Q: The target is a bacterial CSD domain-containing protein: MLGKVKWFSKQKGYGFIEGDHGQDIFVHFSSIMGDGFRTLEEGQGVEFDIVQGPRGDQASNVQAR

The starting antibody Fv, numbered sequentially along its heavy (H:) and light (L:) chains, is: VH: EVQLVQSGAEVKKPGASVKVSCKASGYTFTDYSMHWVRQAPGQGLEWIGGILPFFGVAYYRRKFQGRVTMTADTSTSTVYMELSSLRSEDTAVYYCARELGPITSFISPLAYWGQGTLVTVSS VL: DVQVTQSPSSLSASVGDRVTITCRSSQSLYDDDDDNSLSWYLHKPGKAPQLLIYDVSNRESGVPDRFSGSGSGTDFTLTISSLQPEDFATYYCLQSYMAVRTFGQGTKVEIK

The predicted pose of the binder on its target:
């Protein structure tokens, strides 16, 4: 799935991606692919999978585009 | 009034596990993250990790990765921290602490603290 | 991980003294929203830690005016303008950068 980072807090290590239908999808830094510290920037294009969390959809395998 | 009430003191042998609870009240439990911080005798404060009860996501300082598990029970507004393979250096007072701001804000200091739980690890 | 180092490790002071404690991070604490995530705590034996200052300079509710914070980037300062008897404690800075929380090693403020 493609989306756009709505916001991401480096200090908190999480944020939200706006998906194809305008939905907010939770992203935690542990779900971002890569080595070292994994962050996202507001407005950044991303590709990701959706997994079911206890309160709805969460992002997984998140890659910057 | 925000209150965090922790379980009582524990005495453990090396190699055992301990599970400390932190019951929250006075706010919407799932709107905030919860953190665990410890202080060993003669040492400073040490952050262990945090949990986001709404999302079911926990993350830990690398030092504790593989030995600590944080879970939340939203039906009882309670966070748990379980530390396994205990060593004598794990003897400490363990605190739960809530962030000042909700999970949707950037406000991240630890404003509300439990009373602390003494865990003693001795042979 | 970002490391933070406090100075001094301990100090002796009298009631009424001006006390300054510094916290230095191993790298800049700026992020995209221009907020520094640096906070200060007071800790007394047998009690839970108490938040004093957050986001470098914001005093938490109920914290007396004699406590102030300043700094940016890598260097941060907690100042107690006129030390009171209840201020003899250990003080910690806390950084929240790249999701990881790191406390300084602490500064013990003792009665002279």
């Amino acid at each position: 799935m493609l989306g756009k980072v709505k916001w991401f807090s480096k200090q908190k290590g999480y944020g939200f991606i706006e998906g194809d239908h305008g939905q907010d999808i939770f992203v935690h830094f542990s779900s971002i692919m890569g080595d070292g510290f994994r962050t996202l920037e507001e407005g950044q294009g991303v590709e990701f999978d959706i997994v079911q969390g206890p309160r709805g959809d969460q992002a997984s395998n998140v890659q910057a585009r | 009034e925000v209150q965090l009430v922790q379980s009582g003191a524990e005495v453990k042998k090396p190699g055992a596990s301990v599970k400390v609870s932190c019951k929250a009240s006075g706010y919407t439990f799932t709107d905030y993250s919860m953190h665990w911080v410890r202080q060993a005798p003669g040492q400073g404060l040490e952050w262990i990790g945090g949990i986001l009860p709404f999302f079911g996501v926990a993350y830990y300082r690398r030092k504790f990765q593989g030995r600590v598990t944080m879970t939340a029970d939203t039906s009882t507004s309670t966070v748990y921290m379980e530390l396994s393979s205990l060593r004598s250096e794990d003897t400490a007072v363990y605190y739960c602490a809530r962030e000042l701001g909700p999970i949707t804000s950037f406000i991240s200091p630890l404003a509300y603290w439990g009373q602390g739980t003494l865990v003693t690890v001795s042979s | 991980d970002v490391q933070v180092t406090q100075s001094p490790s301990s100090l002796s002071a009298s009631v009424g003294d001006r006390v300054t404690i510094t916290c230095r991070s191993s790298q800049s604490l700026y992020d995209d929203d221009d907020d520094n995530s640096l906070s200060w705590y007071l800790h007394k034996p047998g009690k839970a830690p108490q938040l004093l200052i957050y986001d470098v300079s914001n005093r938490e509710s109920g914290v007396p005016d004699r406590f102030s914070g300043s700094g940016s980037g890598t260097d941060f300062t907690l100042t107690i303008s006129s030390l009171q008897p209840e201020d003899f404690a250990t003080y910690y800075c806390l950084q929240s950068y790249m999701a990881v929380r790191t406390f300084g090693q602490g500064t013990k403020v003792e009665i002279k």

A: Every structure and binding change here is a computed prediction, not a measurement.

Q: Is L:A99→P likely to make the binder stickier?

A: No, likely less sticky. The alanine, in CDR-L3, rests against target F29 and shares a backbone hydrogen bond with target K10. Proline has no backbone NH and restricts the loop's shape, which may matter in this setting, but the variant has no reliable pose to confirm that.

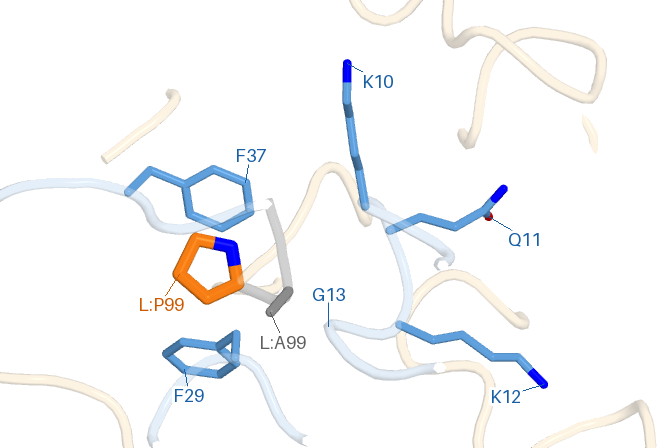
L:A99→P is laid onto the earlier pose, with the old side chain gray, the new one orange and target residues, including K10 and F29, blue. The close-ups each come from a single predicted structure, whose polar contacts are dashed; the text counts only contacts that most of the models share.

Q: Is H:E99→I worse at binding than the working design?

A: Yes, it is predicted to be worse. This CDR-H3 glutamate forms a salt bridge with target K12. Isoleucine cannot pair with a charge, a plausible cost, though the variant's placement is uncertain.

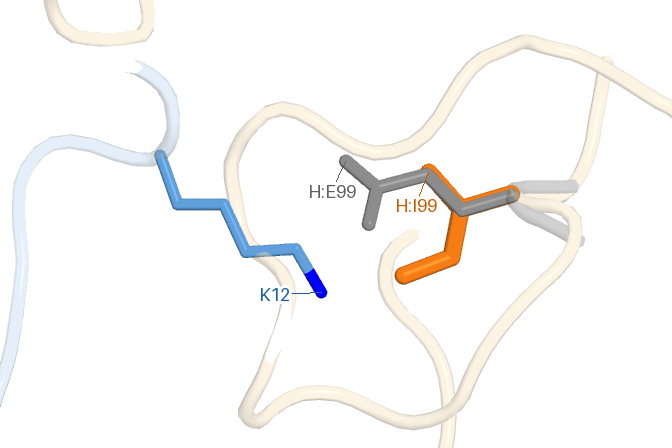
H:E99→I is laid onto the earlier pose beside target K12.

Q: Should I prioritize H:G56→K with H:V57→A?

A: No, predicted binding falls. In CDR-H2, the glycine grazes target P54 and the valine leans on target H28. Lysine may crowd the loop, and alanine offers less packing surface, but without a dependable pose or separate swaps the cause stays open.

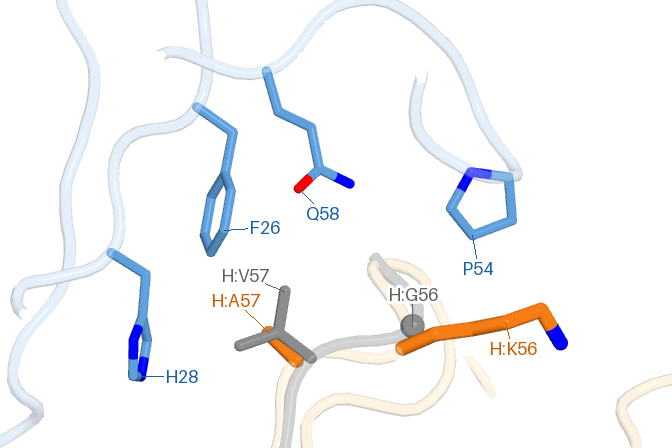
H:G56→K and H:V57→A are laid onto the earlier pose near target F26, H28, P54 and Q58.

Q: Is the effect of H:F55→Y on affinity positive, negative or null?

A: Positive in the prediction, so this becomes the working design. The CDR-H2 phenylalanine lies against target F16 and F26. Tyrosine keeps F26 and the backbone hydrogen bond to target Q58, and now packs against Q58 instead of F16. A ring with a hydroxyl may suit this partly aromatic, partly polar patch.

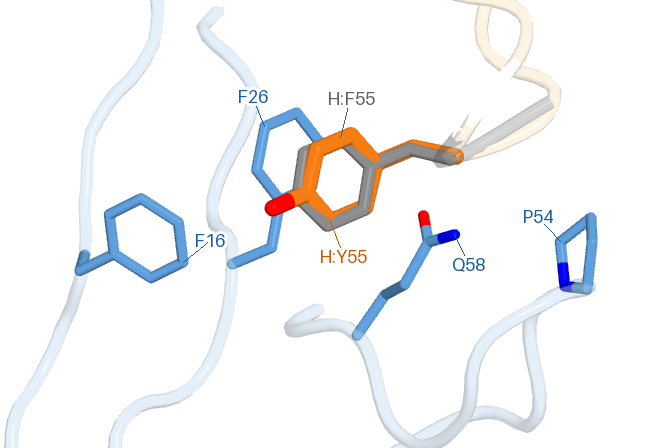
H:F55→Y is shown with target F16, F26, P54 and Q58.

Q: Are H:I103→Y, L:M98→N and L:A99→Q together likely to make it stickier?

A: Yes, likely stickier, and all three carry forward. The pose shifts, and H:Y103 in CDR-H3 moves its packing and backbone hydrogen bond from target Y14 to K12. L:N98 meets target G36, where methionine met F37 and T39. L:Q99 keeps target F29, adds F37 and R38, and hydrogen-bonds to the R38 backbone, as its longer, polar side chain allows.

The old CDR-L3 backbone bonds to target K10 and Q11 disappear, as does the H:E99 salt bridge, while H:V57 gains target F26 and H:F106 gains F37. No single swap can take the credit.

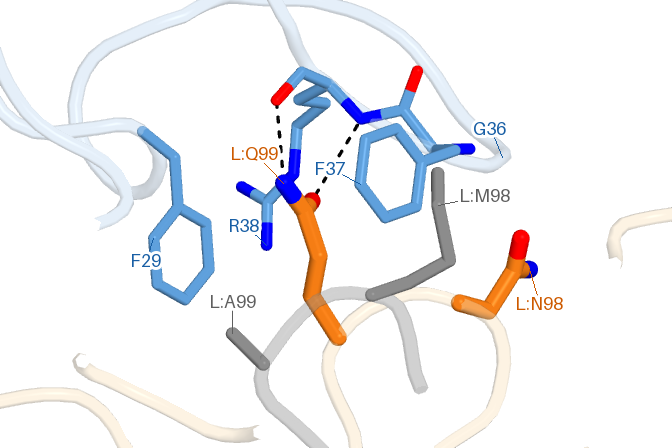
L:M98→N and L:A99→Q appear near target F29, G36, F37 and R38, with the old binder laid onto the new pose.

Q: Does H:F54→E with H:G56→S bind worse than the working design?

A: Yes, it is expected to. Glutamate still sits against target R55, and serine settles onto target P54. Elsewhere, H:Y59 trades target H28 for S30 and R38, H:Y55 loses its bond to Q58, and H:Y103 stops packing against K12. Arginine's flat end may prefer a ring here to an opposite charge, though the serine could also be responsible.

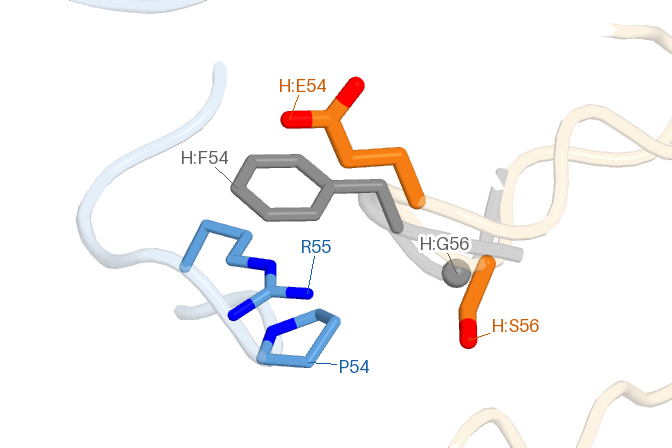
H:F54→E and H:G56→S are shown with target P54 and R55.

Q: Should H:L52→F with H:F54→D be a priority?

A: No, computed binding falls sharply. In the working design, H:L52 touches target Y14 and H:F54 covers target R55. A bulkier residue may not fit at the first site, and short aspartate gives up the ring's broad surface at the second. Both ideas are tentative, since the variant cannot be placed with confidence.

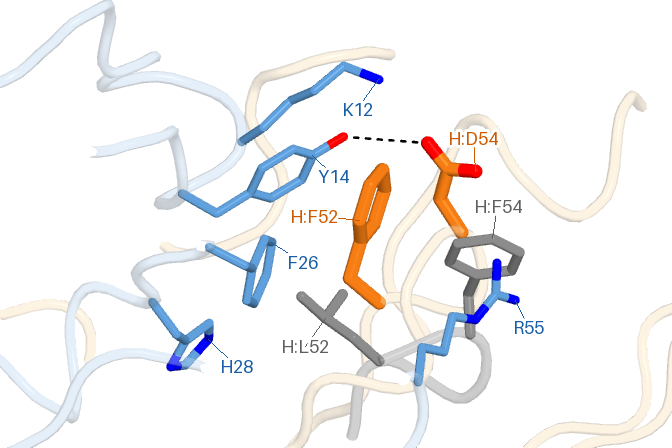
H:L52→F and H:F54→D are shown with target residues including Y14 and R55.

Q: Which way do H:Y103→I, L:Y30→L and L:N98→M move affinity?

A: The predicted effect is strongly negative. H:Y103 engages target K12, and L:Y30 in CDR-L1 lies over target G36 and F37; neither smaller replacement holds a lasting contact. L:M98 gives up G36 and only brushes F37. The tyrosines' reach probably matters, but the three effects cannot be separated.

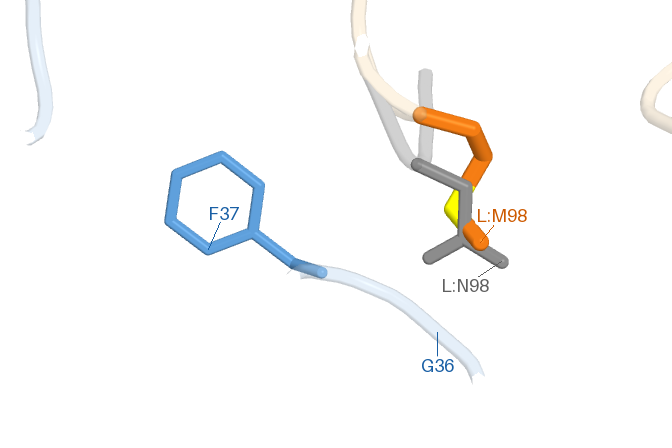
L:N98→M is shown with target G36 and F37.

Q: Is L:Q99→P with L:V100→L likely to be stickier?

A: Yes, likely far stickier, and both join the working design. The pose shifts again. Proline gives up target R38 but nestles among K12, G13, F29 and F37. Leucine reaches target F29, G36 and F37, where valine had no stable contact. The H:E99 salt bridge returns, and H:Y103 packs against target Y14 instead of K12.

Two nonpolar side chains plausibly suit the target's pair of phenylalanines. Proline was unfavorable here in the starting design, so its value seems to depend on its neighbors and the pose.

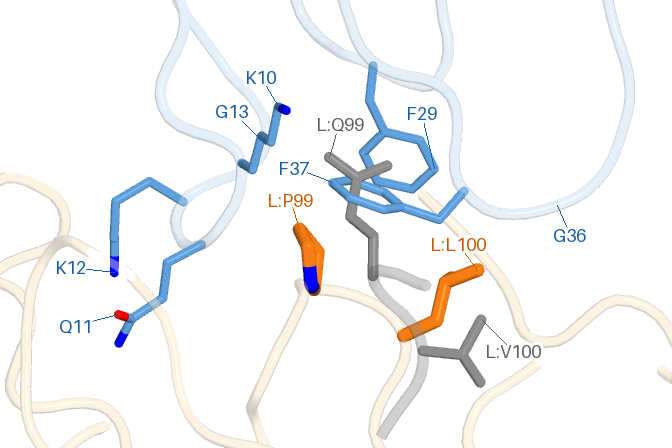
L:Q99→P and L:V100→L appear near target K12, G13, F29, G36 and F37, with the old binder laid onto the new pose.

Q: Is the L:N98→Y variant a weaker binder than the working design?

A: Yes, modelled binding is weaker. Both residues touch target F37, so the larger ring finds no new partner. L:P99 loses target K12, while H:Y55 regains its backbone bond to Q58. The added bulk may nudge the neighboring proline out of place.

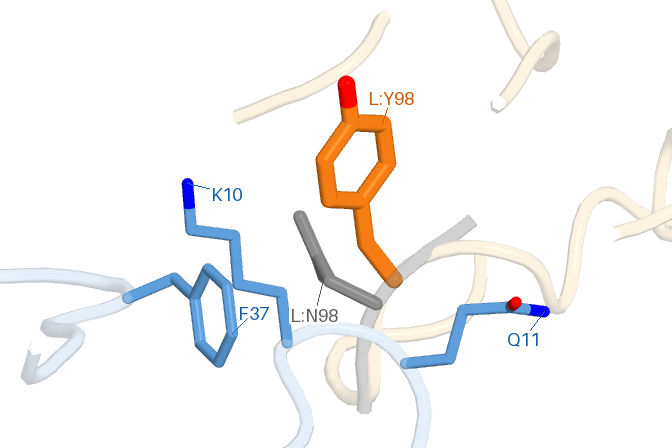
L:N98→Y is shown with target K10, Q11 and F37.

Q: Should I favor a design with H:Y55→F, H:Y103→T and H:F106→L?

A: No, predicted binding drops steeply. H:F55 keeps target F26 and gains a backbone bond to Q58, but no longer packs against R55 or Q58. H:T103 moves its backbone bond from target K12 to Y14 and loses the ring's packing against Y14. H:L106 preserves the contacts with target Q11 and K12. That points to the lost tyrosines, without proving it.

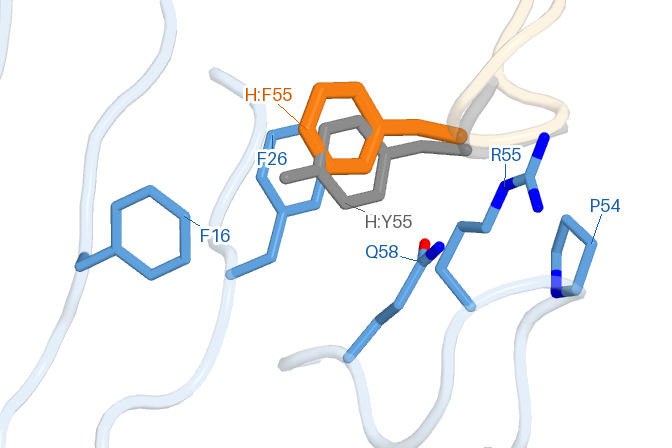
H:Y55→F is shown with target F16, F26, P54, R55 and Q58.

Q: What is the effect on affinity of H:V57→D, H:P102→S and L:D34→N?

A: Strongly negative, as computed. Aspartate keeps target H28 and hydrogen-bonds to Q58, but loses valine's contact with F26. The other two positions go from glancing contacts to firmer ones: H:S102 makes a backbone bond to target K12, and L:N34 rests on Q11. Meanwhile H:Y55 loses target R55, and H:Y103 its bond to K12. Placing a charge beside an aromatic patch may cost more than the new contacts return.

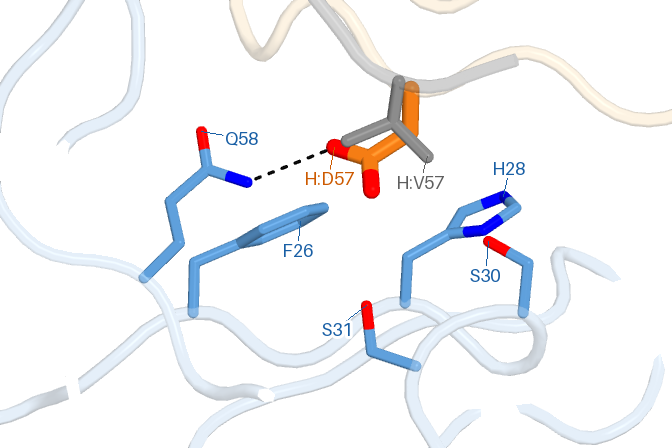
H:V57→D is shown with target residues including F26, H28 and Q58.

Q: Is H:S108→K likely to add stickiness?

A: No, binding is likely about unchanged, so serine stays. Either residue at this CDR-H3 position only skims target Q11, which may explain the tolerance. Target K12 loses its bonds with H:E99, H:Y103 and H:S105 and gains one with H:T104; the contacts don't explain why that costs so little.

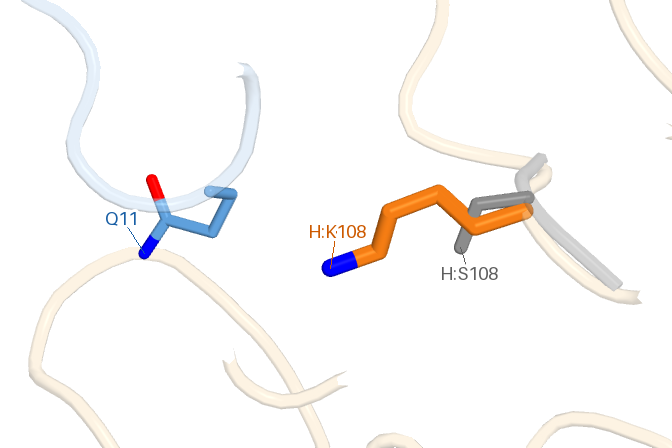
H:S108→K is shown beside target Q11.

Q: Do H:F54→W, H:Y55→F and H:S108→R make binding worse?

A: No, predicted binding is comparable, and the working design stands. Tryptophan retains the packing and backbone bond with target R55, consistent with a ring suiting that site. H:F55 again trades packing against R55 and Q58 for a backbone bond to Q58. Arginine lies against target Q11, which loses its hydrogen bond with L:S37. Gains and losses may cancel.

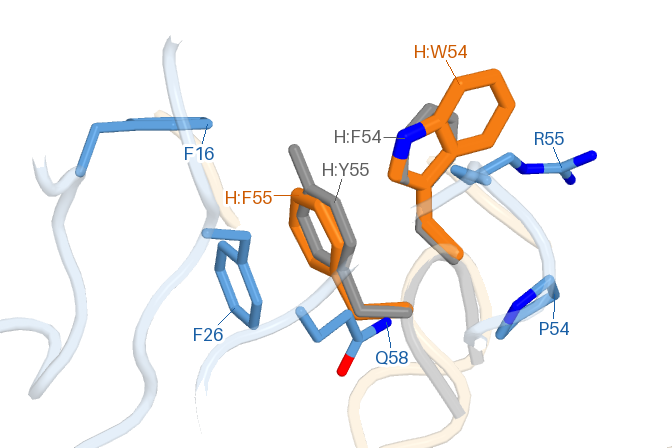
H:F54→W and H:Y55→F are shown with target F16, F26, P54, R55 and Q58.

Q: Should I prioritize L:D33→S?

A: There is no particular reason to; expected binding is about the same, and the swap is not kept. The CDR-L1 aspartate has no consistent partner, and serine just reaches target Q11. H:Y55 regains its backbone bond to target Q58 without evident benefit. The charge at this edge seems to matter little.

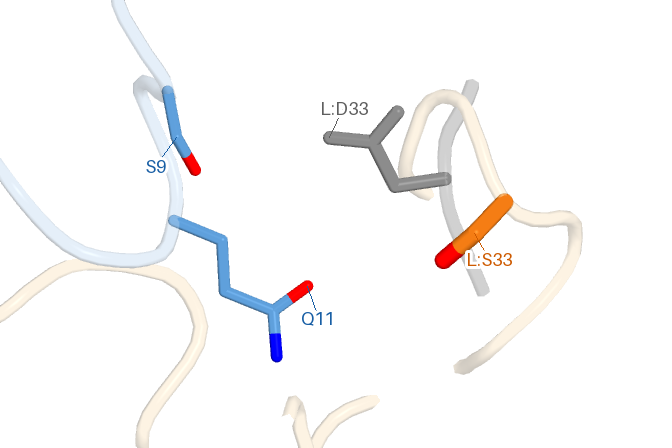
L:D33→S is shown with target S9 and Q11.

Q: Which design comes out best overall?

A: The one carrying H:F55→Y, H:I103→Y, L:M98→N, L:A99→P and L:V100→L. It is predicted to bind far better than the start, with a confidently modelled interface: VH: EVQLVQSGAEVKKPGASVKVSCKASGYTFTDYSMHWVRQAPGQGLEWIGGILPFYGVAYYRRKFQGRVTMTADTSTSTVYMELSSLRSEDTAVYYCARELGPYTSFISPLAYWGQGTLVTVSS VL: DVQVTQSPSSLSASVGDRVTITCRSSQSLYDDDDDNSLSWYLHKPGKAPQLLIYDVSNRESGVPDRFSGSGSGTDFTLTISSLQPEDFATYYCLQSYNPLRTFGQGTKVEIK

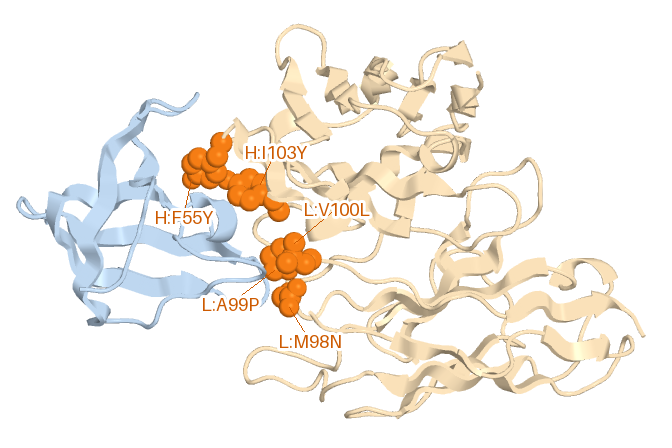
The whole final complex has the target in pale blue, the binder in pale orange and the side chains that differ from the start as orange spheres.

Q: What does this target want from a binder?

A: The predictions favor covering three patches. At target F29, G36 and F37, they favor nonpolar packing from L:P99 and L:L100 together, with the smaller L:N98 preferred over tyrosine beside them.

At target F26, H28, R55 and Q58, they favor an aromatic ring at H:54, tyrosine at H:55 and a nonpolar valine at H:57, with H:Y59 spanning target H28 and F29.

At target Q11, K12 and Y14, they favor acidic H:E99 near the lysine and the H:Y103 ring against Y14, supported by CDR-H3 backbone hydrogen bonds and L:S37. The peripheral H:108 and L:33 tolerate the polar swaps tried.

They disfavor removing the H:E99 charge, and designs with acids at H:54 or H:57, larger residues at H:52 or H:56, or smaller ones replacing H:Y103 or L:Y30. Most of those warnings come from combined swaps, and as L:P99 shows, a residue's worth can change with its surroundings.